Student: The target is a VRR-NUC domain-containing protein, or possibly one domain of it: MAAEKNFENRVKAYLKSKGVWYIKYWGGARFTKSGIPDLLACVNGKFVAIELKAPNGKPSELQLYTIEQIKKAGGKAFVLYPKDFNKFKEWMEHEM

The starting binder is a nanobody, numbered sequentially along its chain: QVQLVESGGGLVQAGGSLRLSCAASGSLLSFDALGWYRQAPGKQRELVAVIELFEDPTYADSVEGRSTISSDNAKNTVYLQLSSLKPEDTAVYYCNARRYPAGKPGRIDDYWGQGTQVTVSS

Predicted starting complex, target first:
Amino acid sequence: MAAEKNFENRVKAYLKSKGVWYIKYWGGARFTKSGIPDLLACVNGKFVAIELKAPNGKPSELQLYTIEQIKKAGGKAFVLYPKDFNKFKEWMEHEM
Amino acid sequence: QVQLVESGGGLVQAGGSLRLSCAASGSLLSFDALGWYRQAPGKQRELVAVIELFEDPTYADSVEGRSTISSDNAKNTVYLQLSSLKPEDTAVYYCNARRYPAGKPGRIDDYWGQGTQVTVSS
């Protein structure tokens, strides 16, 4: 819990520092969809969806299914762990 | 246009090891997946190993525990380390890079190298 939240804050701070438009998707409320990635961003006109996990976190089958549907629709979507944060920043610099 | 150039193939004794390299003409980070496939004479091309962006590698059962795929983004190079080689590993090995273009649903862009021969003798 605390580790995932800390990672989320680092990712949000990075996105803000680069002027990337994003929202945090708040699931679990009435009439919301399940399995939607935590952060939904627009990066250089591209839809990018990021499911954030603590180092030992495991995405649900529904989350993985949703990621695949986004990819099939032409978006970018993935699960992101703290160990890959530096690679993610490098990827973002390439995509922007 | 994306160019992939494999190297490191050759003749090796059974039980030996080999490291294949695939140099890309552009950034590896531009691809959604990087992989190695192989084709033995008279057989269909089969997956050996693949790395999808931000994911752990996936290996074919036939090479699980005997292979390691990795990448070096600074050198734009993908590697396949093969060990405990067997005669049935004899094949042409192909480097593959795959892109799912943003905004183009269902489109898959595949890029292939020309292949490098691996021959494992008894």

How does it sit?

Tutor: All structures here are modeled, so every effect on binding is a prediction, not a measurement. In the binder's CDR2 loop, Phe54 nestles among target Phe78, Leu80, Lys87, Phe88 and Trp91, and Leu53 also touches that tryptophan. Binder Glu52 and Glu55 form salt bridges with target Lys71, though Glu52 lies near the like-charged target Glu68. Binder Asp56 pairs with target Lys83.

In CDR1, Leu29 rests on target Glu90 and Asp32 pairs with target Lys76. In CDR3, Tyr100, Gly103 and Gly106 make backbone hydrogen bonds to target Lys76, Gly74 and Lys72 respectively, while Ala102 and Pro105 lean on target Lys46 and Ala73. Each trial alters the incumbent, the best binder so far.

Student: Is Glu55→Gly in CDR2 likely to harm binding?

Tutor: No, it is predicted to help greatly, and it becomes the incumbent. Both salt bridges to target Lys71 disappear, but Gly55 gains a backbone hydrogen bond to target Asp84. Binder Leu53 gains one to target Lys87, and binder Leu29 reaches target Trp91. Small, flexible glycine may let the loop settle more closely.

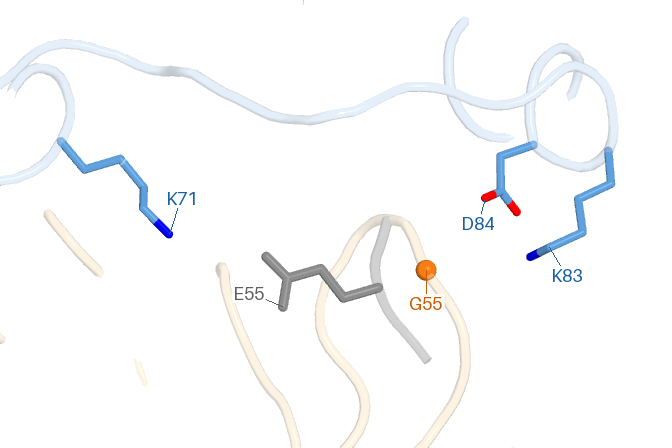
Glu55→Gly near target Lys71, Lys83 and Asp84, with the old side chain gray, the new one orange and target residues blue. The close-ups each come from a single predicted structure, whose polar contacts are dashed; some don't hold up in repeat predictions, and the text doesn't count them.

Student: Suppose Leu53→Val in CDR2 and Pro105→Gln in CDR3 were present. Would the binder be poorer?

Tutor: Yes, it is predicted to be poorer. The shorter Val53 keeps its backbone bond but loses target Trp91, while Gln105 still touches target Ala73. Lost hydrophobic contact or lost proline rigidity could be responsible.

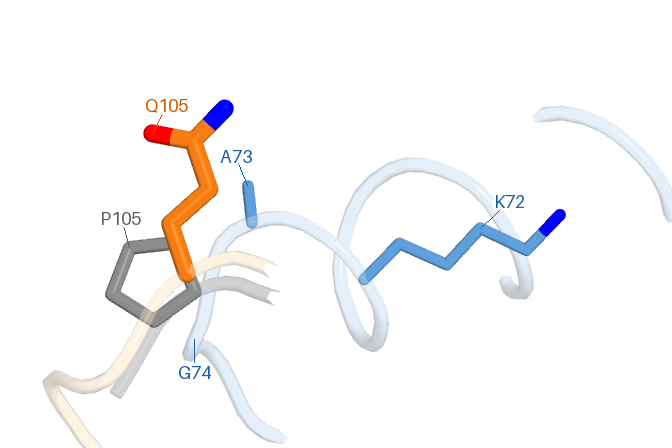
Pro105→Gln beside target Lys72, Ala73 and Gly74.

Student: Say whether Phe54→Trp with Gly55→Met raises binding.

Tutor: It doesn't; predicted binding falls sharply. Trp54 keeps the pocket contacts, reaches target Asp84 and hydrogen-bonds to the backbone of target Val79. But Met55 loses the bond to target Asp84, binder Leu53 loses both its contacts, and binder Leu29 leaves target Trp91. The added bulk may displace its neighbors.

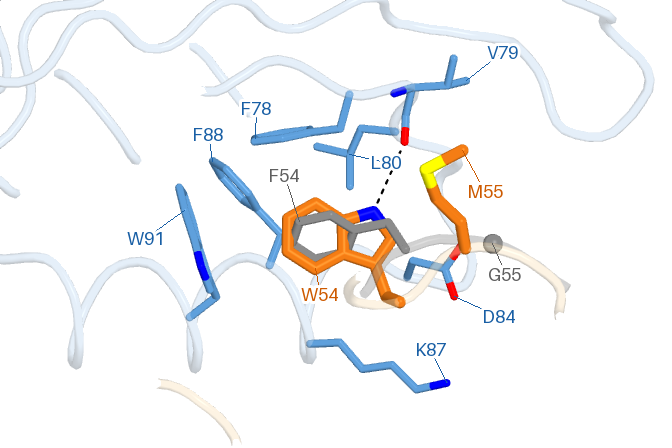
Phe54→Trp and Gly55→Met among target Phe78, Val79, Asp84 and Trp91.

Student: After Glu52→Asp and Phe54→Ile, does binding go down?

Tutor: Yes, steeply in the prediction, and no reliable binding arrangement emerges. Glu52 has no stable contact to lose, so I suspect replacing the flat ring with branched isoleucine, though the swaps aren't separated.

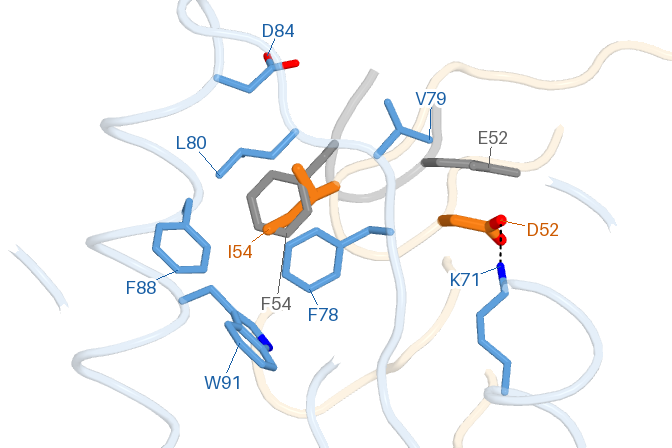
Phe54→Ile and Glu52→Asp with target Lys71, Phe78, Phe88 and Trp91.

Student: Would Phe54→Thr and Gly55→Leu make the binder better?

Tutor: Probably not; it looks far worse, with its placement uncertain. Small, polar threonine is a poor substitute for a ring in a hydrophobic pocket, and leucine may crowd the turn that bonds to target Asp84.

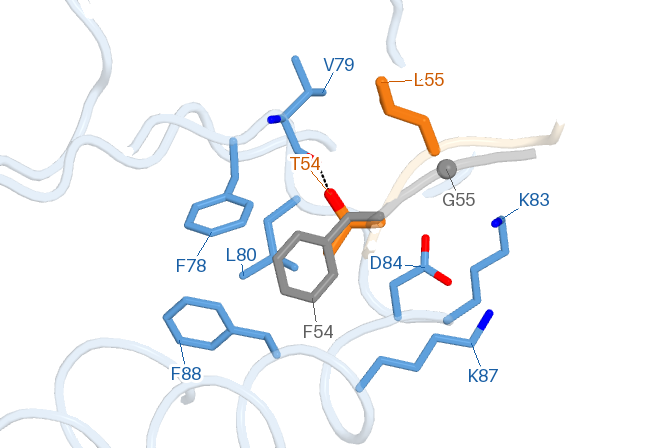
Phe54→Thr and Gly55→Leu near target Phe78, Leu80, Asp84 and Phe88.

Student: Are Leu53→Gln and Gly55→Glu likely to be harmful?

Tutor: Yes, likely very harmful, and no convincing complex forms. Glu55 undoes the earlier gain. Since the starting design does dock with Glu55, putting polar glutamine where leucine meets target Trp91 probably adds to the damage.

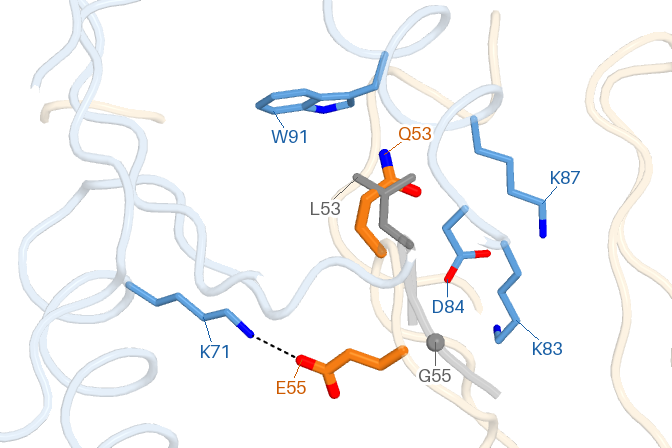
Leu53→Gln and Gly55→Glu near target Asp84, Lys87 and Trp91.

Student: Suppose it carried Phe54→Tyr and, in CDR3, Tyr100→Trp. Would it be poorer?

Tutor: Yes, far poorer by prediction, with no dependable placement. Both swaps enlarge a contacting ring, one in the pocket and one against target Lys71. This trial cannot apportion the blame.

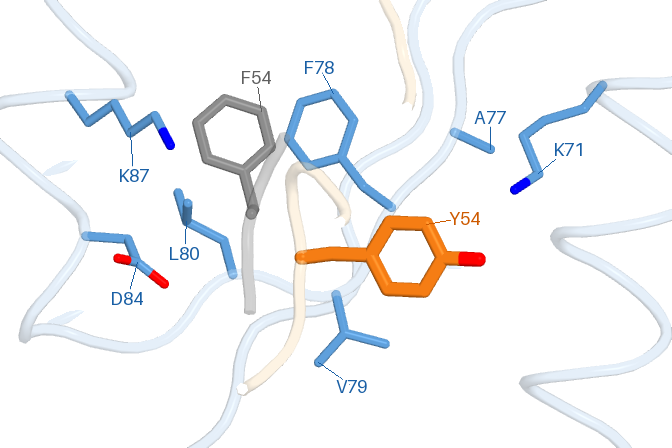
Phe54→Tyr, overlaid on the earlier design's pose, near target Phe78, Val79, Leu80 and Asp84.

Student: Say whether Gly55→Lys with Pro105→Tyr raises binding.

Tutor: It doesn't; it is expected to lower it. Tyr105 still meets target Ala73, but Lys55 finds no lasting partner, even with target Asp84 nearby. The backbone bonds from binder positions 53 and 55 both vanish, again suggesting that this turn suits glycine.

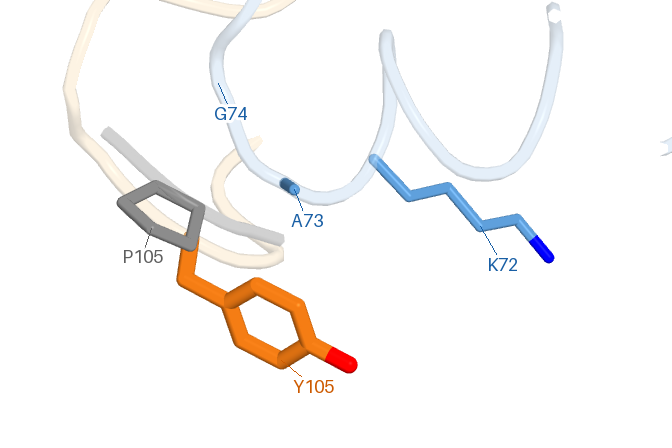
Pro105→Tyr beside target Lys72, Ala73 and Gly74.

Student: After Asp56→Ala in CDR2 and Pro101→Leu in CDR3, does binding drop?

Tutor: Yes, predicted binding drops. Alanine cannot keep the salt bridge to target Lys83. Position 101 only grazes the target either way, yet binder Tyr100, Ala102 and Gly103 lose their holds on target Lys76, Lys46 and Gly74. The proline may brace that loop.

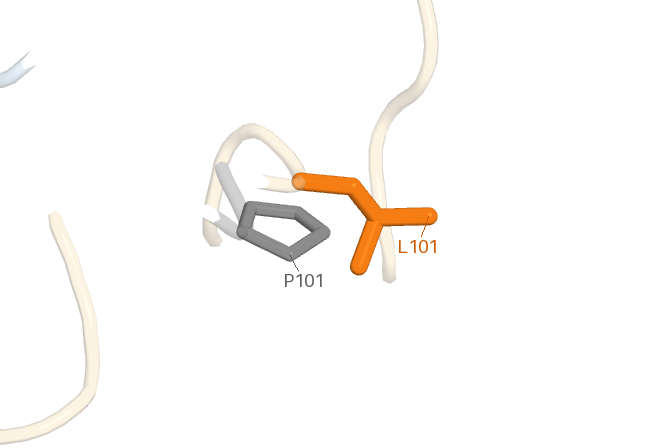
Pro101→Leu, with no target residue near enough to show.

Student: Would Phe54→Leu alone improve the binder?

Tutor: Probably not; it looks far worse. Leucine still touches target Phe78, Lys87 and Phe88, but misses Leu80 and Trp91, and binder Leu53 loses its backbone bond. Hydrophobicity alone seems insufficient without the ring's breadth.

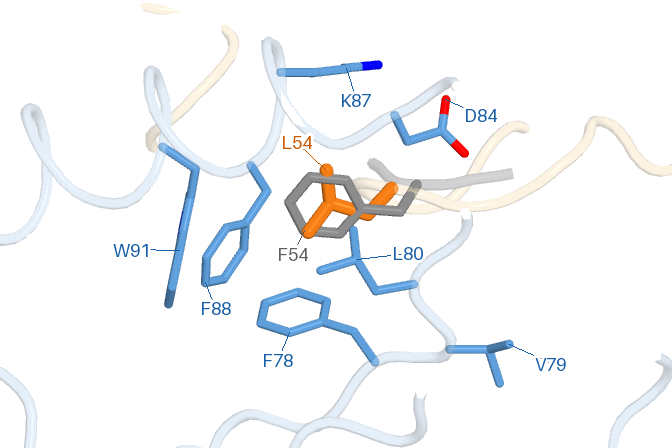
Phe54→Leu among target Phe78, Leu80, Phe88 and Trp91.

Student: Is Phe54→Tyr by itself likely to be harmful?

Tutor: Yes, likely severely so, and the binder has no trustworthy placement. The only addition is a hydroxyl, which the pocket may lack the room or the polar partner to accept. This swap could suffice to explain the loss seen alongside Tyr100→Trp.

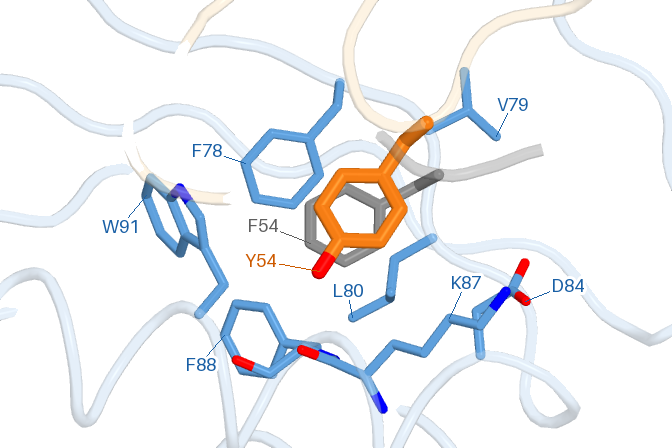
Phe54→Tyr among target Phe78, Leu80, Phe88 and Trp91.

Student: Suppose CDR3 had Gly103→His and Lys104→Tyr. Would it bind more poorly?

Tutor: Yes, more poorly in the prediction. Position 103 loses its backbone bond to target Gly74, and position 104 its faint touch there. Adjacent rings may distort the loop tip. Binder Glu52 regains its salt bridge to target Lys71, apparently without compensating.

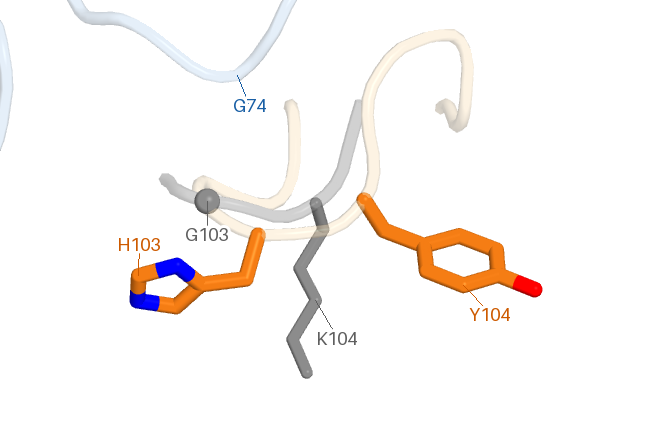
Gly103→His and Lys104→Tyr near target Gly74.

Student: Say whether Thr58→Lys in CDR2 with Gly103→Asn raises binding.

Tutor: It does, by prediction, and both swaps join the incumbent. Asn103 preserves the backbone bond to target Gly74, and position 58 has no stable contact before or after. Asparagine tolerates many glycine-like backbone shapes, but the contacts don't explain the gain.

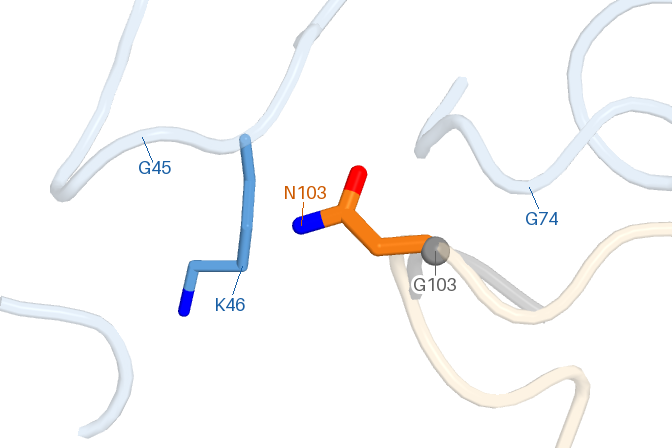
Gly103→Asn near target Gly45, Lys46 and Gly74.

Student: After Ser30→Ala in CDR1 and Leu53→Asp, does binding go down?

Tutor: Yes, the predicted fall is large. Position 30 merely brushes target His94 either way. Asp53 abandons target Lys87 and Trp91 for a salt bridge with Lys71 and contact with Phe78. Binder Asp56 ends up near the like-charged target Asp84, and binder Tyr100 and Asn103 lose their backbone bonds. The new charge may pull the interface out of alignment.

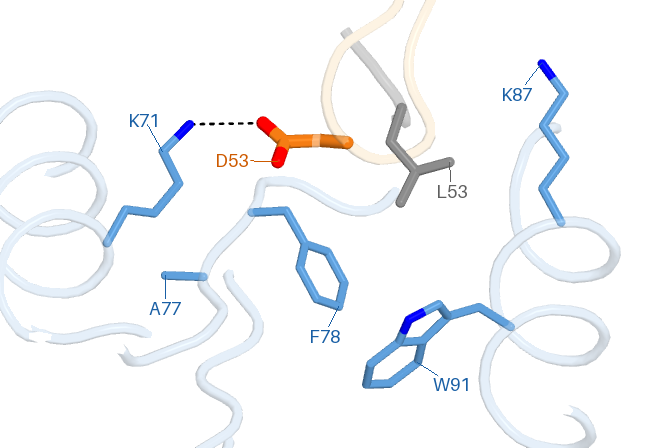
Leu53→Asp with target Lys71, Phe78, Lys87 and Trp91.

Student: Would Ser27→Gln in CDR1 and Tyr100→His make the binder better?

Tutor: Probably, yes; it looks better and becomes the incumbent. The longer Gln27 hydrogen-bonds to target His94, which serine only skims. His100 keeps tyrosine's contacts with target Lys71 and Lys76, touches Lys72 and hydrogen-bonds to Glu68. Both add polar contacts, so either could supply the gain.

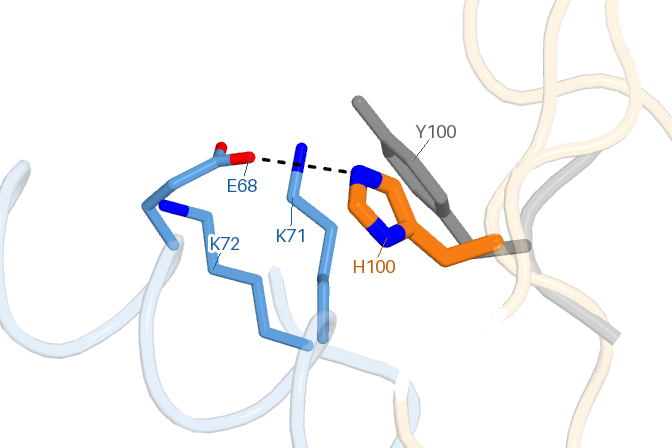
Tyr100→His beside target Glu68, Lys71 and Lys72.

Student: Is Phe54→Gly likely to be harmful?

Tutor: Yes, likely very harmful, with no credible docking. Glycine offers no side chain to fill the hydrophobic pocket, so the binder presumably loses its anchor.

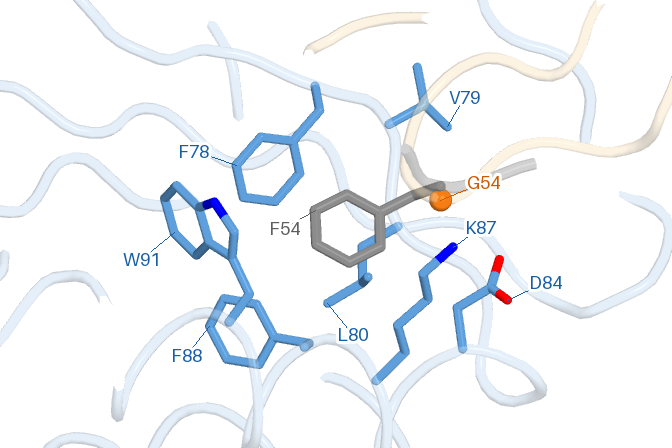
Phe54→Gly, overlaid on the earlier design's pose, among target Phe78, Leu80, Phe88 and Trp91.

Student: Suppose Glu52→Ser were present. Would the binder be poorer?

Tutor: No, it is predicted to be about as good, and the incumbent stays. Either residue only grazes target Lys87, so the charge here seems dispensable.

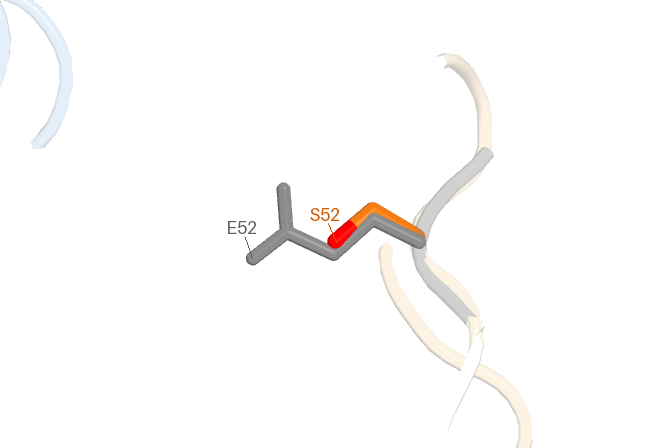
Glu52→Ser, with no target residue close enough to draw.

Student: Say whether Pro105→Glu raises binding.

Tutor: It doesn't; predicted binding falls greatly. Glu105 loses target Ala73, binder His100 leaves target Lys72, and even the distant bond from binder Gly55 to target Asp84 goes. Glutamine and tyrosine keep the alanine contact, so charge may be the trouble, on top of losing proline's stiffness.

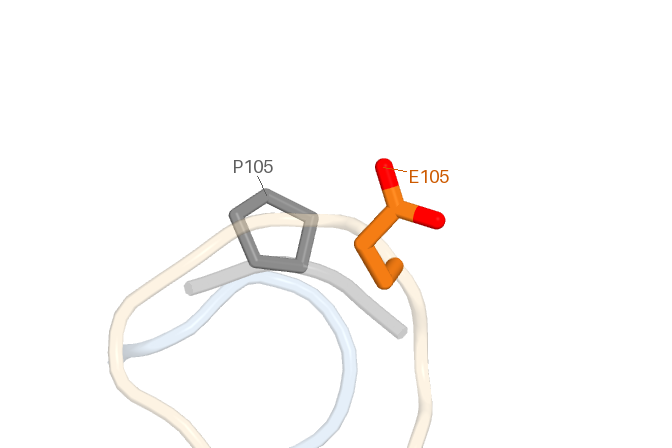
Pro105→Glu, with the previous binder overlaid on the new pose and no target residue within drawing range.

Student: Which design is best overall?

Tutor: The one carrying Ser27→Gln, Glu55→Gly, Thr58→Lys, Tyr100→His and Gly103→Asn. It has a confidently modeled interface and is predicted to bind far better than the start: QVQLVESGGGLVQAGGSLRLSCAASGQLLSFDALGWYRQAPGKQRELVAVIELFGDPKYADSVEGRSTISSDNAKNTVYLQLSSLKPEDTAVYYCNARRHPANKPGRIDDYWGQGTQVTVSS

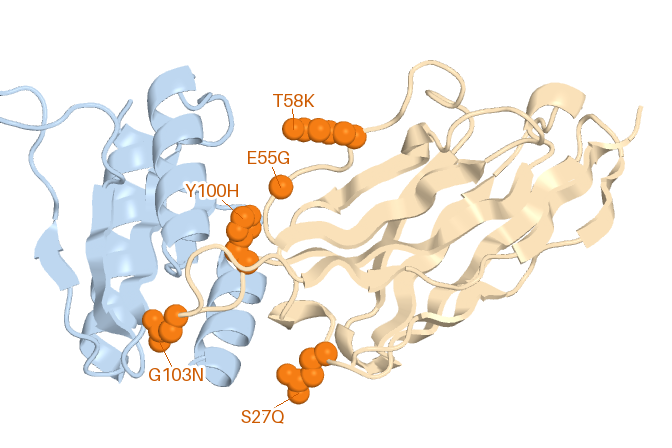
The final complex, with the target pale blue, the binder pale orange and side chains changed from the start as orange spheres.

Student: So what does this target want from a binder?

Tutor: Above all, the predictions favor phenylalanine at binder position 54, filling the pocket of target Phe78, Leu80, Lys87, Phe88 and Trp91. Beside it, they favor hydrophobic Leu53 against target Trp91, and Gly55 for a close backbone approach to target Asp84. Binder Leu29 extends the hydrophobic patch, while Asp32 and Asp56 answer target Lys76 and Lys83.

In CDR3, they favor keeping Pro101 and Pro105 and the backbone bonds to target Lys72, Gly74 and Lys76, with glycine or asparagine at 103. Polar Gln27 and His100, reaching target His94 and Glu68, are favored as a pair.

They disfavor every tried replacement of Phe54, larger residues at 55, polar ones at 53, rings at 103 and 104 together, and glutamate at 105, although several of these appear only in paired swaps. Nor do they reward a salt bridge to target Lys71 that comes at the expense of close packing and backbone bonds.